Engineer: A histidine sits on a strand just past a threonine-glycine-serine loop in our target, a type II toxin-antitoxin system HicA family toxin from Methanoculleus. What suits the surface around it?

The target sequence is: MSRRPVVSGFKVIKYLESLGYTCLRQTGSHVRMVTQNGDEKFHVVVPLHNELRVGTLYSILDEVSKATGIPRNELIDAIR

The starting minibinder is: DKAVEEKLDLVIDTLDIAINTYYVFIDDNDISEEIKKKALEYADESKKILLKMIDDIVENPEISKEEVKKEIEKFLESFRKNMKELKELRDNQ

The predicted pose of the binder on its target:
Amino acid sequence: MSRRPVVSGFKVIKYLESLGYTCLRQTGSHVRMVTQNGDEKFHVVVPLHNELRVGTLYSILDEVSKATGIPRNELIDAIR
Amino acid sequence: DKAVEEKLDLVIDTLDIAINTYYVFIDDNDISEEIKKKALEYADESKKILLKMIDDIVENPEISKEEVKKEIEKFLESFRKNMKELKELRDNQ
């Protein structure tokens, strides 16, 4: 049986900050984060849930992979 | 503002469900790379549309909840059509 990660929005935010993302805007329900690589800015929205849906997490990490060049599977392992 | 947060929650909940649905479809099905790529393209399109709705609400907080619901329903009609197409492609591969 394959185990998918169970991760909070807060943990994702902290991890993304460690990768160079900063909080652009926060509402009560989500945080929009941004990082810059070269001339391009990369945005993600992280819902403030105690447990993110796994597809939402993978989608966020796909965007982070594009921004950082780190393969998604390595990002998943690091945030676990 | 509670009224703005309710509108943002509607959009964010929609984004969460739609994106998760595409990713689960990819993960739970034995599908070709072509179908997987199409599902990922639909997920990317959905992210752009719903992120723009979030930006629009933040920039124009006076937009009515009813208008937000209408835009979400328009998105959901497209989303349901996309999922039907993906399932048909899977079933016919």

Analyst: Every structure and outcome here comes from computed predictions of the interface, and none from measured affinity.

Engineer: Take Y23F in the binder's first helix. The tyrosine lies against target G55, Y58, S59 and D62, and hydrogen-bonds to D62.

Analyst: Predicted affinity decreases sharply, and the variant cannot be placed reliably. Phenylalanine lacks only the hydroxyl, which suggests that the bond to D62 helps anchor the binder.

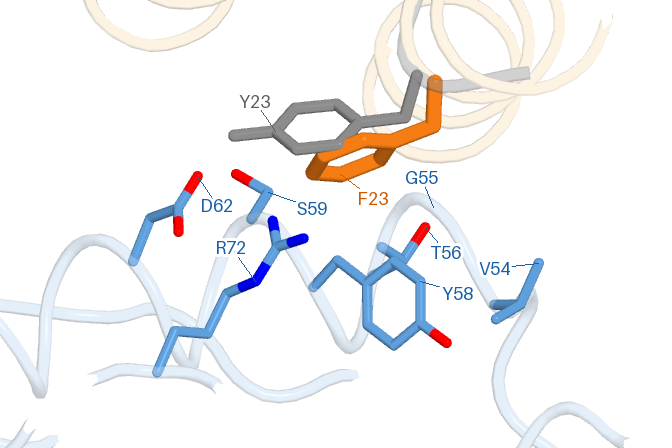
Y23F is overlaid on the earlier pose near target Y58, S59 and D62, with the old side chain gray, the new one orange and target residues blue. Dashes in these pictures mark polar contacts in a single prediction; the discussion ignores those that don't recur across predictions.

Engineer: What about I12Y, on the same helix? The isoleucine rests on target H30, that strand histidine, and P47.

Analyst: The calculation strongly favors it, and it becomes the baseline. Y12 rests on H30, while binder D16 trades its contacts with target R53 and T56 for a hydrogen bond to H30. An aromatic ring may fit the flat histidine better than a branched side chain.

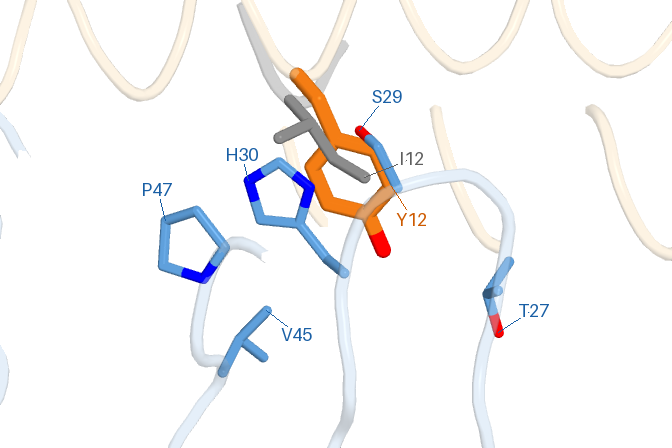
I12Y is shown with target T27, H30, V45 and P47.

Engineer: In the binder's second helix, I54 only grazes target T27. How does I54A fare?

Analyst: It is predicted to bind more tightly and is carried forward. A54 merely brushes target R32, but binder E5 and D9 gain contacts with target T27. Binder D16 loses hydrogen bonds, and L51 leaves target V45. Less bulk may let the binder settle toward the loop.

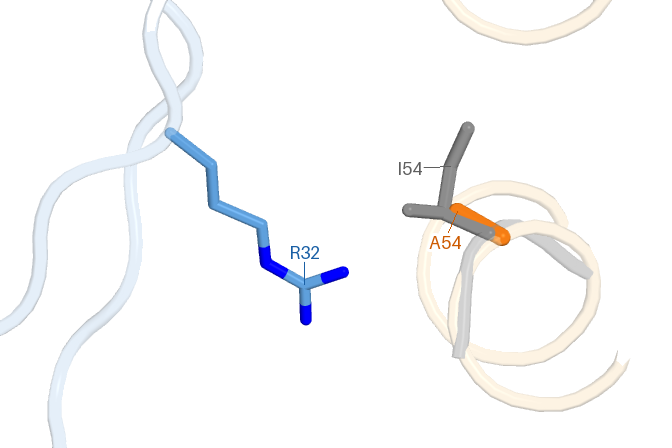
I54A appears beside target R32, with the old binder overlaid on the new pose.

Engineer: Binder L51, also on the second helix, now leans on target R32. What does L51Q do?

Analyst: It is expected to hurt. Glutamine still meets R32, but binder D9 loses its packing on target T27, and binder N20 its bond to the target T56 backbone. A polar amide probably supports this region less well than leucine.

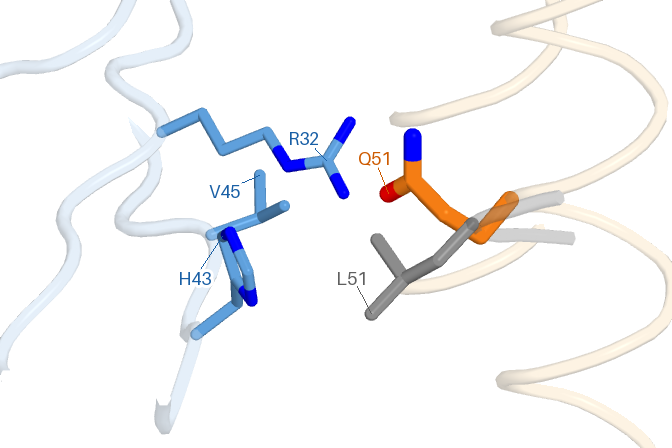
L51Q is shown with target R32, H43 and V45.

Engineer: Farther along, binder V58 sits against target R25. And V58E?

Analyst: Predicted affinity decreases. Glutamate forms a salt bridge with R25, and binder Y12 and D16 gain hydrogen bonds, but binder E5 and D9 lose contacts with target T27. The new charge pair apparently does not repay the loss at the loop.

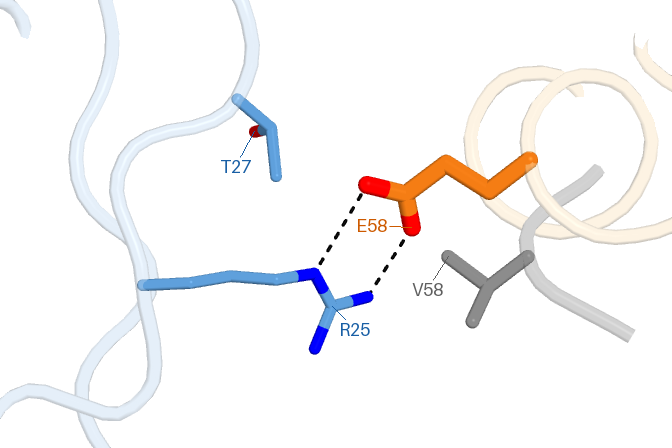
V58E appears with target R25 and T27.

Engineer: Suppose the binder's leucine against target R32 becomes serine, L51S.

Analyst: That variant is predicted to bind far more weakly. Serine has no lasting contact with the target, and binder E5 and D9 lose their hold on target T27. It is probably too small and polar to fill the leucine's space.

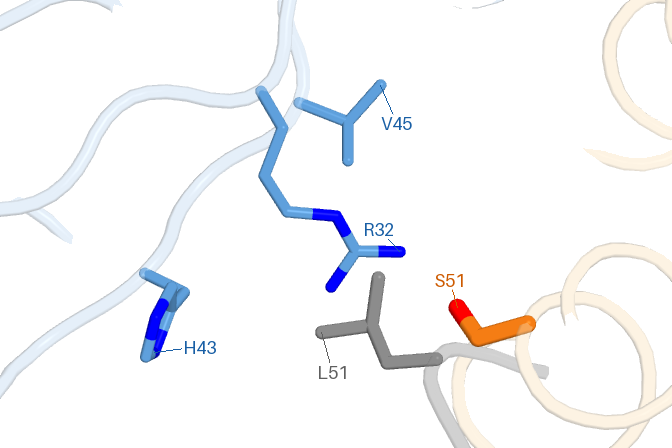
L51S is drawn near target R32, H43 and V45.

Engineer: And L51V, with a hydrophobic side chain at that same R32 contact?

Analyst: It is strongly disfavored too. Valine scarcely reaches target R32, and the same T27 contacts disappear. Reach seems to matter, since glutamine keeps the R32 contact and costs less than either shorter residue.

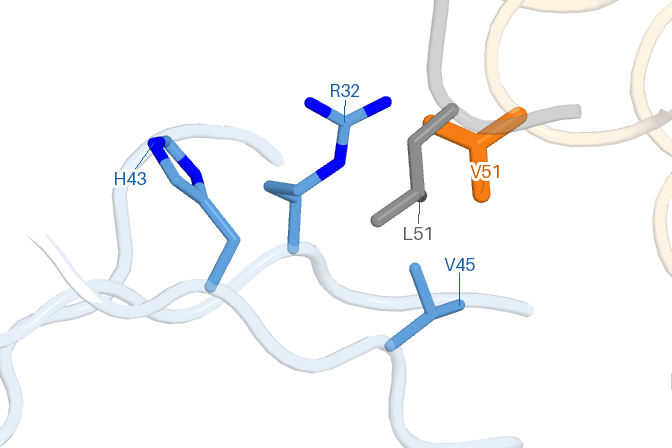
L51V is shown beside target R32, H43 and V45.

Engineer: Consider D9N/V58Y. Binder D9, on the first helix, hydrogen-bonds to target T27, S29 and H30, while V58 touches target R25.

Analyst: Predicted affinity drops steeply. Binder Y58 still meets R25, and binder D28 and D55 gain salt bridges, but N9 only skims the aspartate's partners. The lost hydrogen bonds are a plausible cause, though the paired mutations prevent assigning blame.

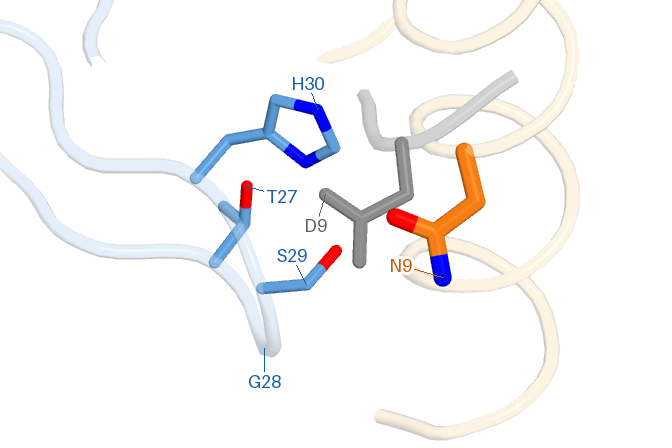
D9N appears with target T27, G28, S29 and H30.

Engineer: On the first helix, binder N20 touches target R53 and hydrogen-bonds to the backbone of target G55 and T56. What happens with N20D?

Analyst: The calculation disfavors it. Aspartate keeps the R53 contact and the G55 bond but loses the T56 bond, and contacts with target T27 fade. Asparagine can both donate and accept hydrogen bonds, which may suit this backbone better than a pure acceptor.

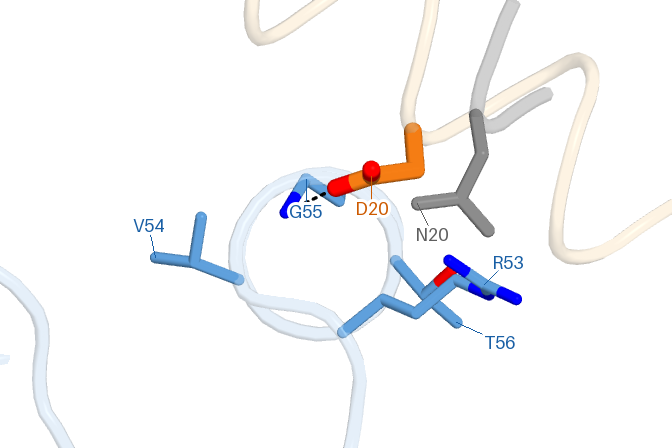
N20D is drawn with target R53, G55 and T56.

Engineer: How about D9S, replacing the aspartate bonded to target T27, S29 and H30?

Analyst: Weaker binding is predicted. Serine makes no persistent contact, and binder E5, L15 and N20 lose contacts too. A short hydroxyl probably cannot span the loop as a carboxylate does.

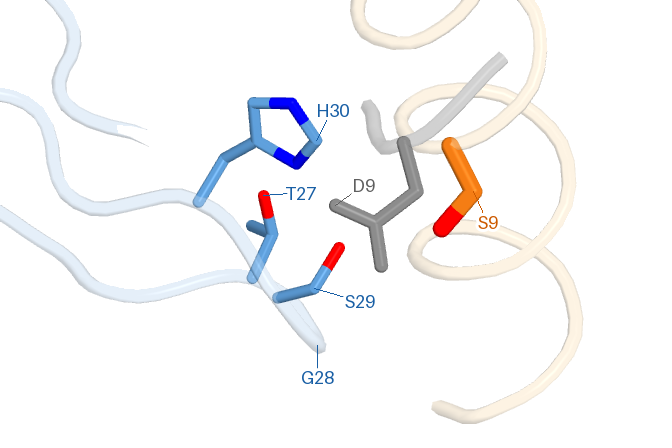
D9S is shown near target T27, S29 and H30.

Engineer: Now Y12N/L51K. In the baseline, binder Y12 covers target T27, H30 and V45, and L51 meets target R32.

Analyst: The pair is expected to hurt badly. No dependable pose emerges, so contacts cannot explain it. Replacing large, mostly nonpolar side chains with polar ones may remove needed packing, but neither mutation is isolated.

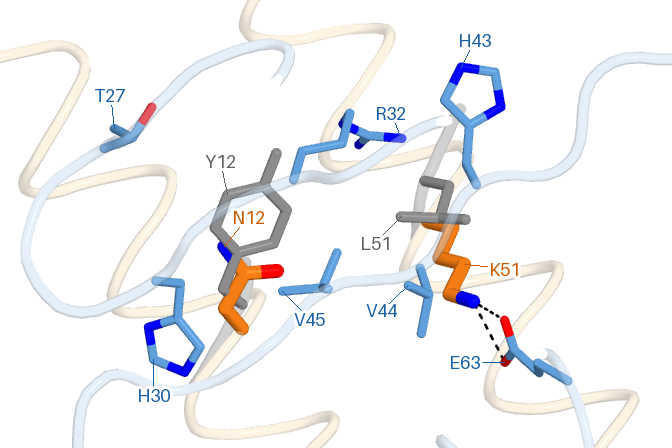
Y12N/L51K appears with target T27, H30, R32 and V45.

Engineer: What does D9R do to the aspartate's bonds with target T27, S29 and H30?

Analyst: Predicted affinity decreases greatly. Arginine only brushes S29, and binder L15, N20 and L51 lose contacts as well. A long cation seems poorly matched to a loop offering hydrogen-bond donors to a compact anion.

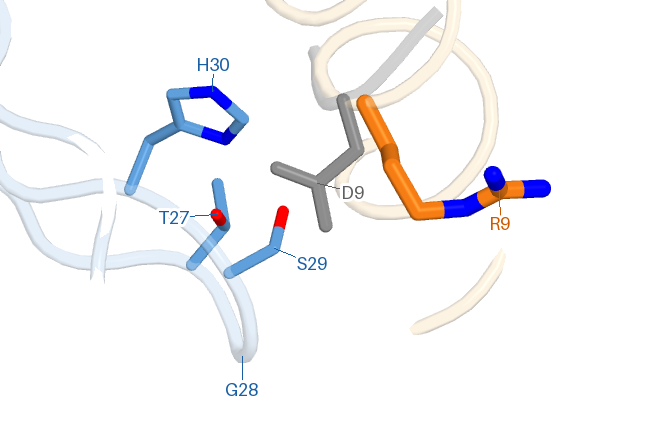
D9R is drawn beside target T27, S29 and H30.

Engineer: Binder Y23 still lies on target G55, Y58 and S59 and bonds to D62. What about Y23W?

Analyst: It is predicted to bind more weakly. Tryptophan covers target V54, G55 and Y58 but makes no bond to D62. Both aromatic replacements lack the hydroxyl, and the larger ring's packing may explain why this one costs less than phenylalanine.

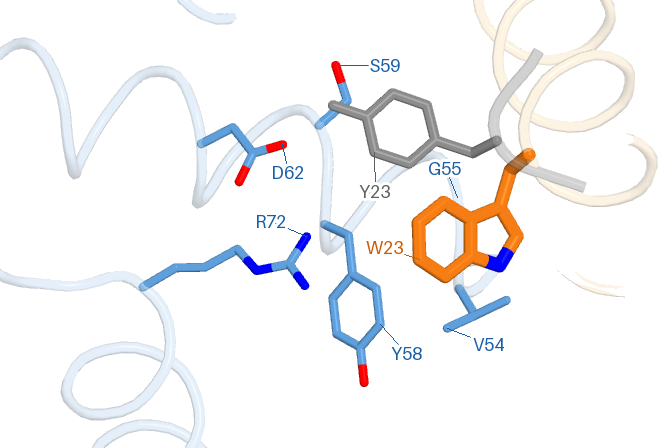
Y23W is shown with target V54, G55, Y58 and D62.

Engineer: E5D/D27L changes both ends of the first helix. Binder E5 touches target T27 and bonds to the G28 backbone, while binder D27 forms a salt bridge with target R4.

Analyst: Predicted affinity increases, and both mutations join the baseline. D5 stays against T27 and pairs with target R25, while L27 settles on target V54 and Y58. Binder L8 also reaches R25, and D16 switches from target R53 and T56 to H30. The new charge pair, the hydrophobic cover or both could be responsible.

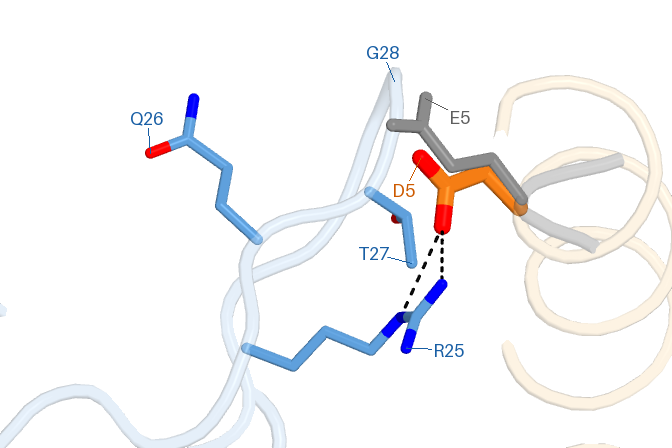
E5D appears with target R25, T27 and G28.

Engineer: Then Y12N/L27I? Binder Y12 rests on target T27, H30 and V45, and L27 on target V54 and Y58.

Analyst: The calculation strongly disfavors it and gives no trustworthy placement. Y12N is common to both paired variants that lose their pose, so the missing ring is a suspect, though isoleucine may contribute.

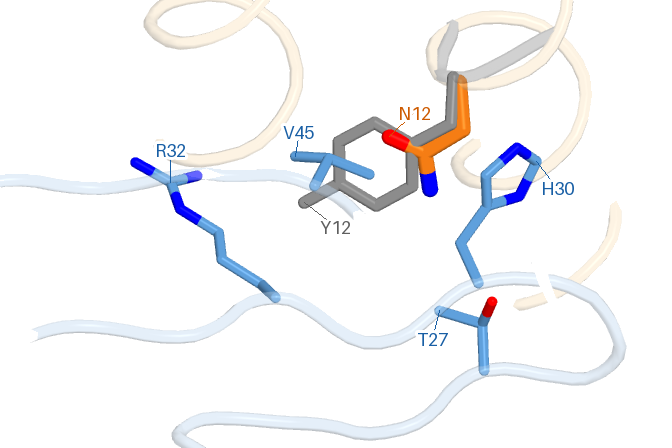
Y12N is overlaid on the earlier pose near target T27, H30 and V45.

Engineer: On the second helix, binder D55 makes a salt bridge with target R32. How does D55I compare?

Analyst: Much weaker binding is expected. Isoleucine meets target H43 instead, and the binder shifts. Binder V4 and D5 find new loop contacts, but D5 and L8 leave target R25. The R32 salt bridge probably helps hold the binder in register.

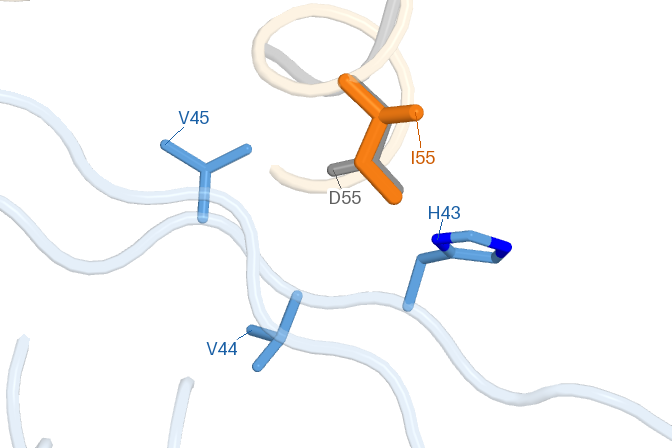
D55I is shown near target H43, V44 and V45, with the old binder overlaid on the new pose.

Engineer: Binder D13, on the first helix, only skims target S29 and H30. What about D13S?

Analyst: Predicted affinity is essentially unchanged, and the baseline keeps D13. Serine just grazes H30, so neither side chain appears to contribute much.

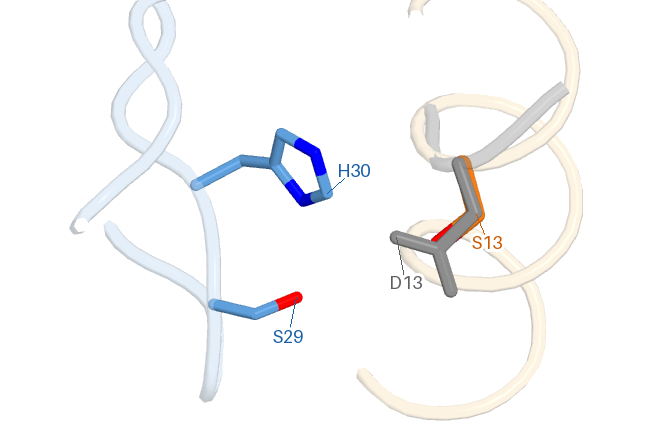
D13S is drawn with target S29 and H30.

Engineer: And D9S on this baseline? Binder D9 now bonds to target T27, S29 and H30, plus the backbone of G28 and S29.

Analyst: It is again disfavored. Serine hardly reaches T27, although binder D16 gains packing against H30. The loop appears to prefer a carboxylate in both backgrounds.

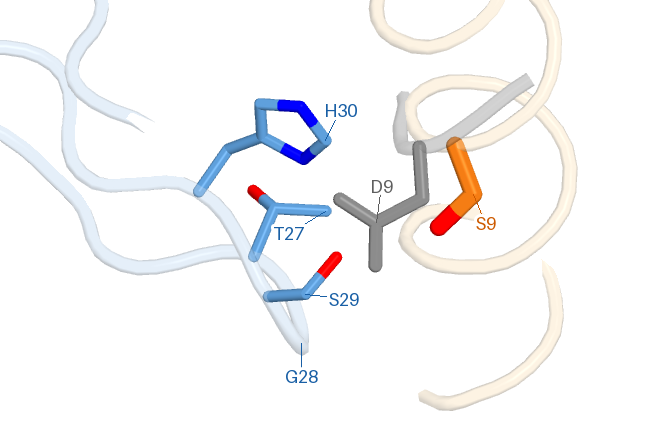
D9S appears beside target T27, G28, S29 and H30.

Engineer: What about Y12T/L27V, replacing the ring on target T27, H30 and V45 and the leucine on target V54 and Y58?

Analyst: A large decrease in affinity is predicted. T12 hydrogen-bonds to H30 and touches H30 and V45, but V27 has no stable contact. Binder D16 returns to target R53 and T56, and D9 loses its bond to target G28. Both smaller residues probably cover too little surface, though their shares cannot be separated.

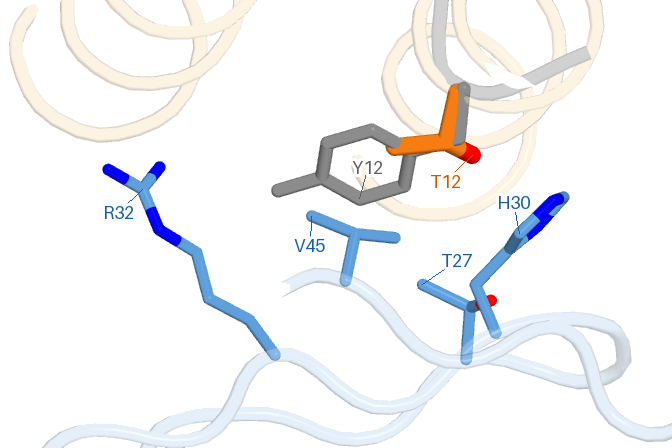
Y12T is shown with target T27, H30, R32 and V45.

Engineer: Which design comes out best overall?

Analyst: The one carrying E5D/I12Y/D27L/I54A. It is predicted to bind far more tightly than the start, with a confidently modelled interface.

Its sequence is: DKAVDEKLDLVYDTLDIAINTYYVFILDNDISEEIKKKALEYADESKKILLKMADDIVENPEISKEEVKKEIEKFLESFRKNMKELKELRDNQ

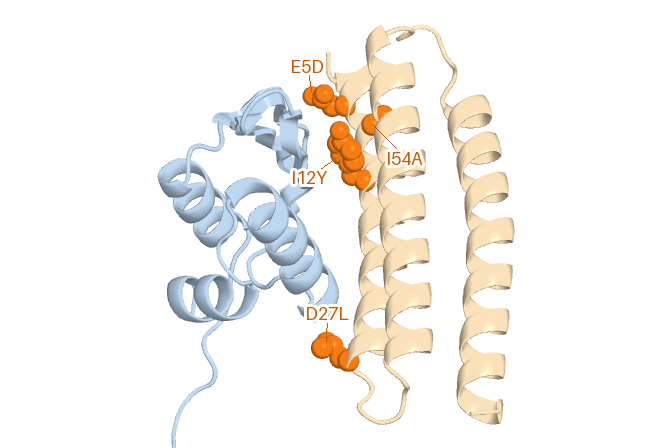
The whole final complex shows the target in pale blue and the binder in pale orange, with side chains that differ from the start as orange spheres.

Engineer: So what does this target want from a binder?

Analyst: The predictions favor a first helix that carries most of the interface. It offers aspartate at position 9 to the target's T27 to H30 stretch, and tyrosine at 12 to target H30 and V45. Asparagine at 20 bonds to the backbone of target G55 and T56, and tyrosine at 23 presents its hydroxyl to target D62. Aspartate at 5, by target R25, and leucine at 27, on target V54 and Y58, are favored as a pair.

On the second helix, the predictions favor aspartate at 55 opposite target R32, a small residue at 54, and leucine at 51, although that leucine is not among the final design's main contacts. Binder K47 meets target S59 and E63, but no variant tests it.

The calculations argue against shrinking binder positions 12 and 51, removing the carboxylate at 9 or 55, swapping tyrosine 23 for phenylalanine or tryptophan, and adding an acid at 20 or 58. Even a new salt bridge can be a poor trade when contacts with the target's loop are lost alongside it.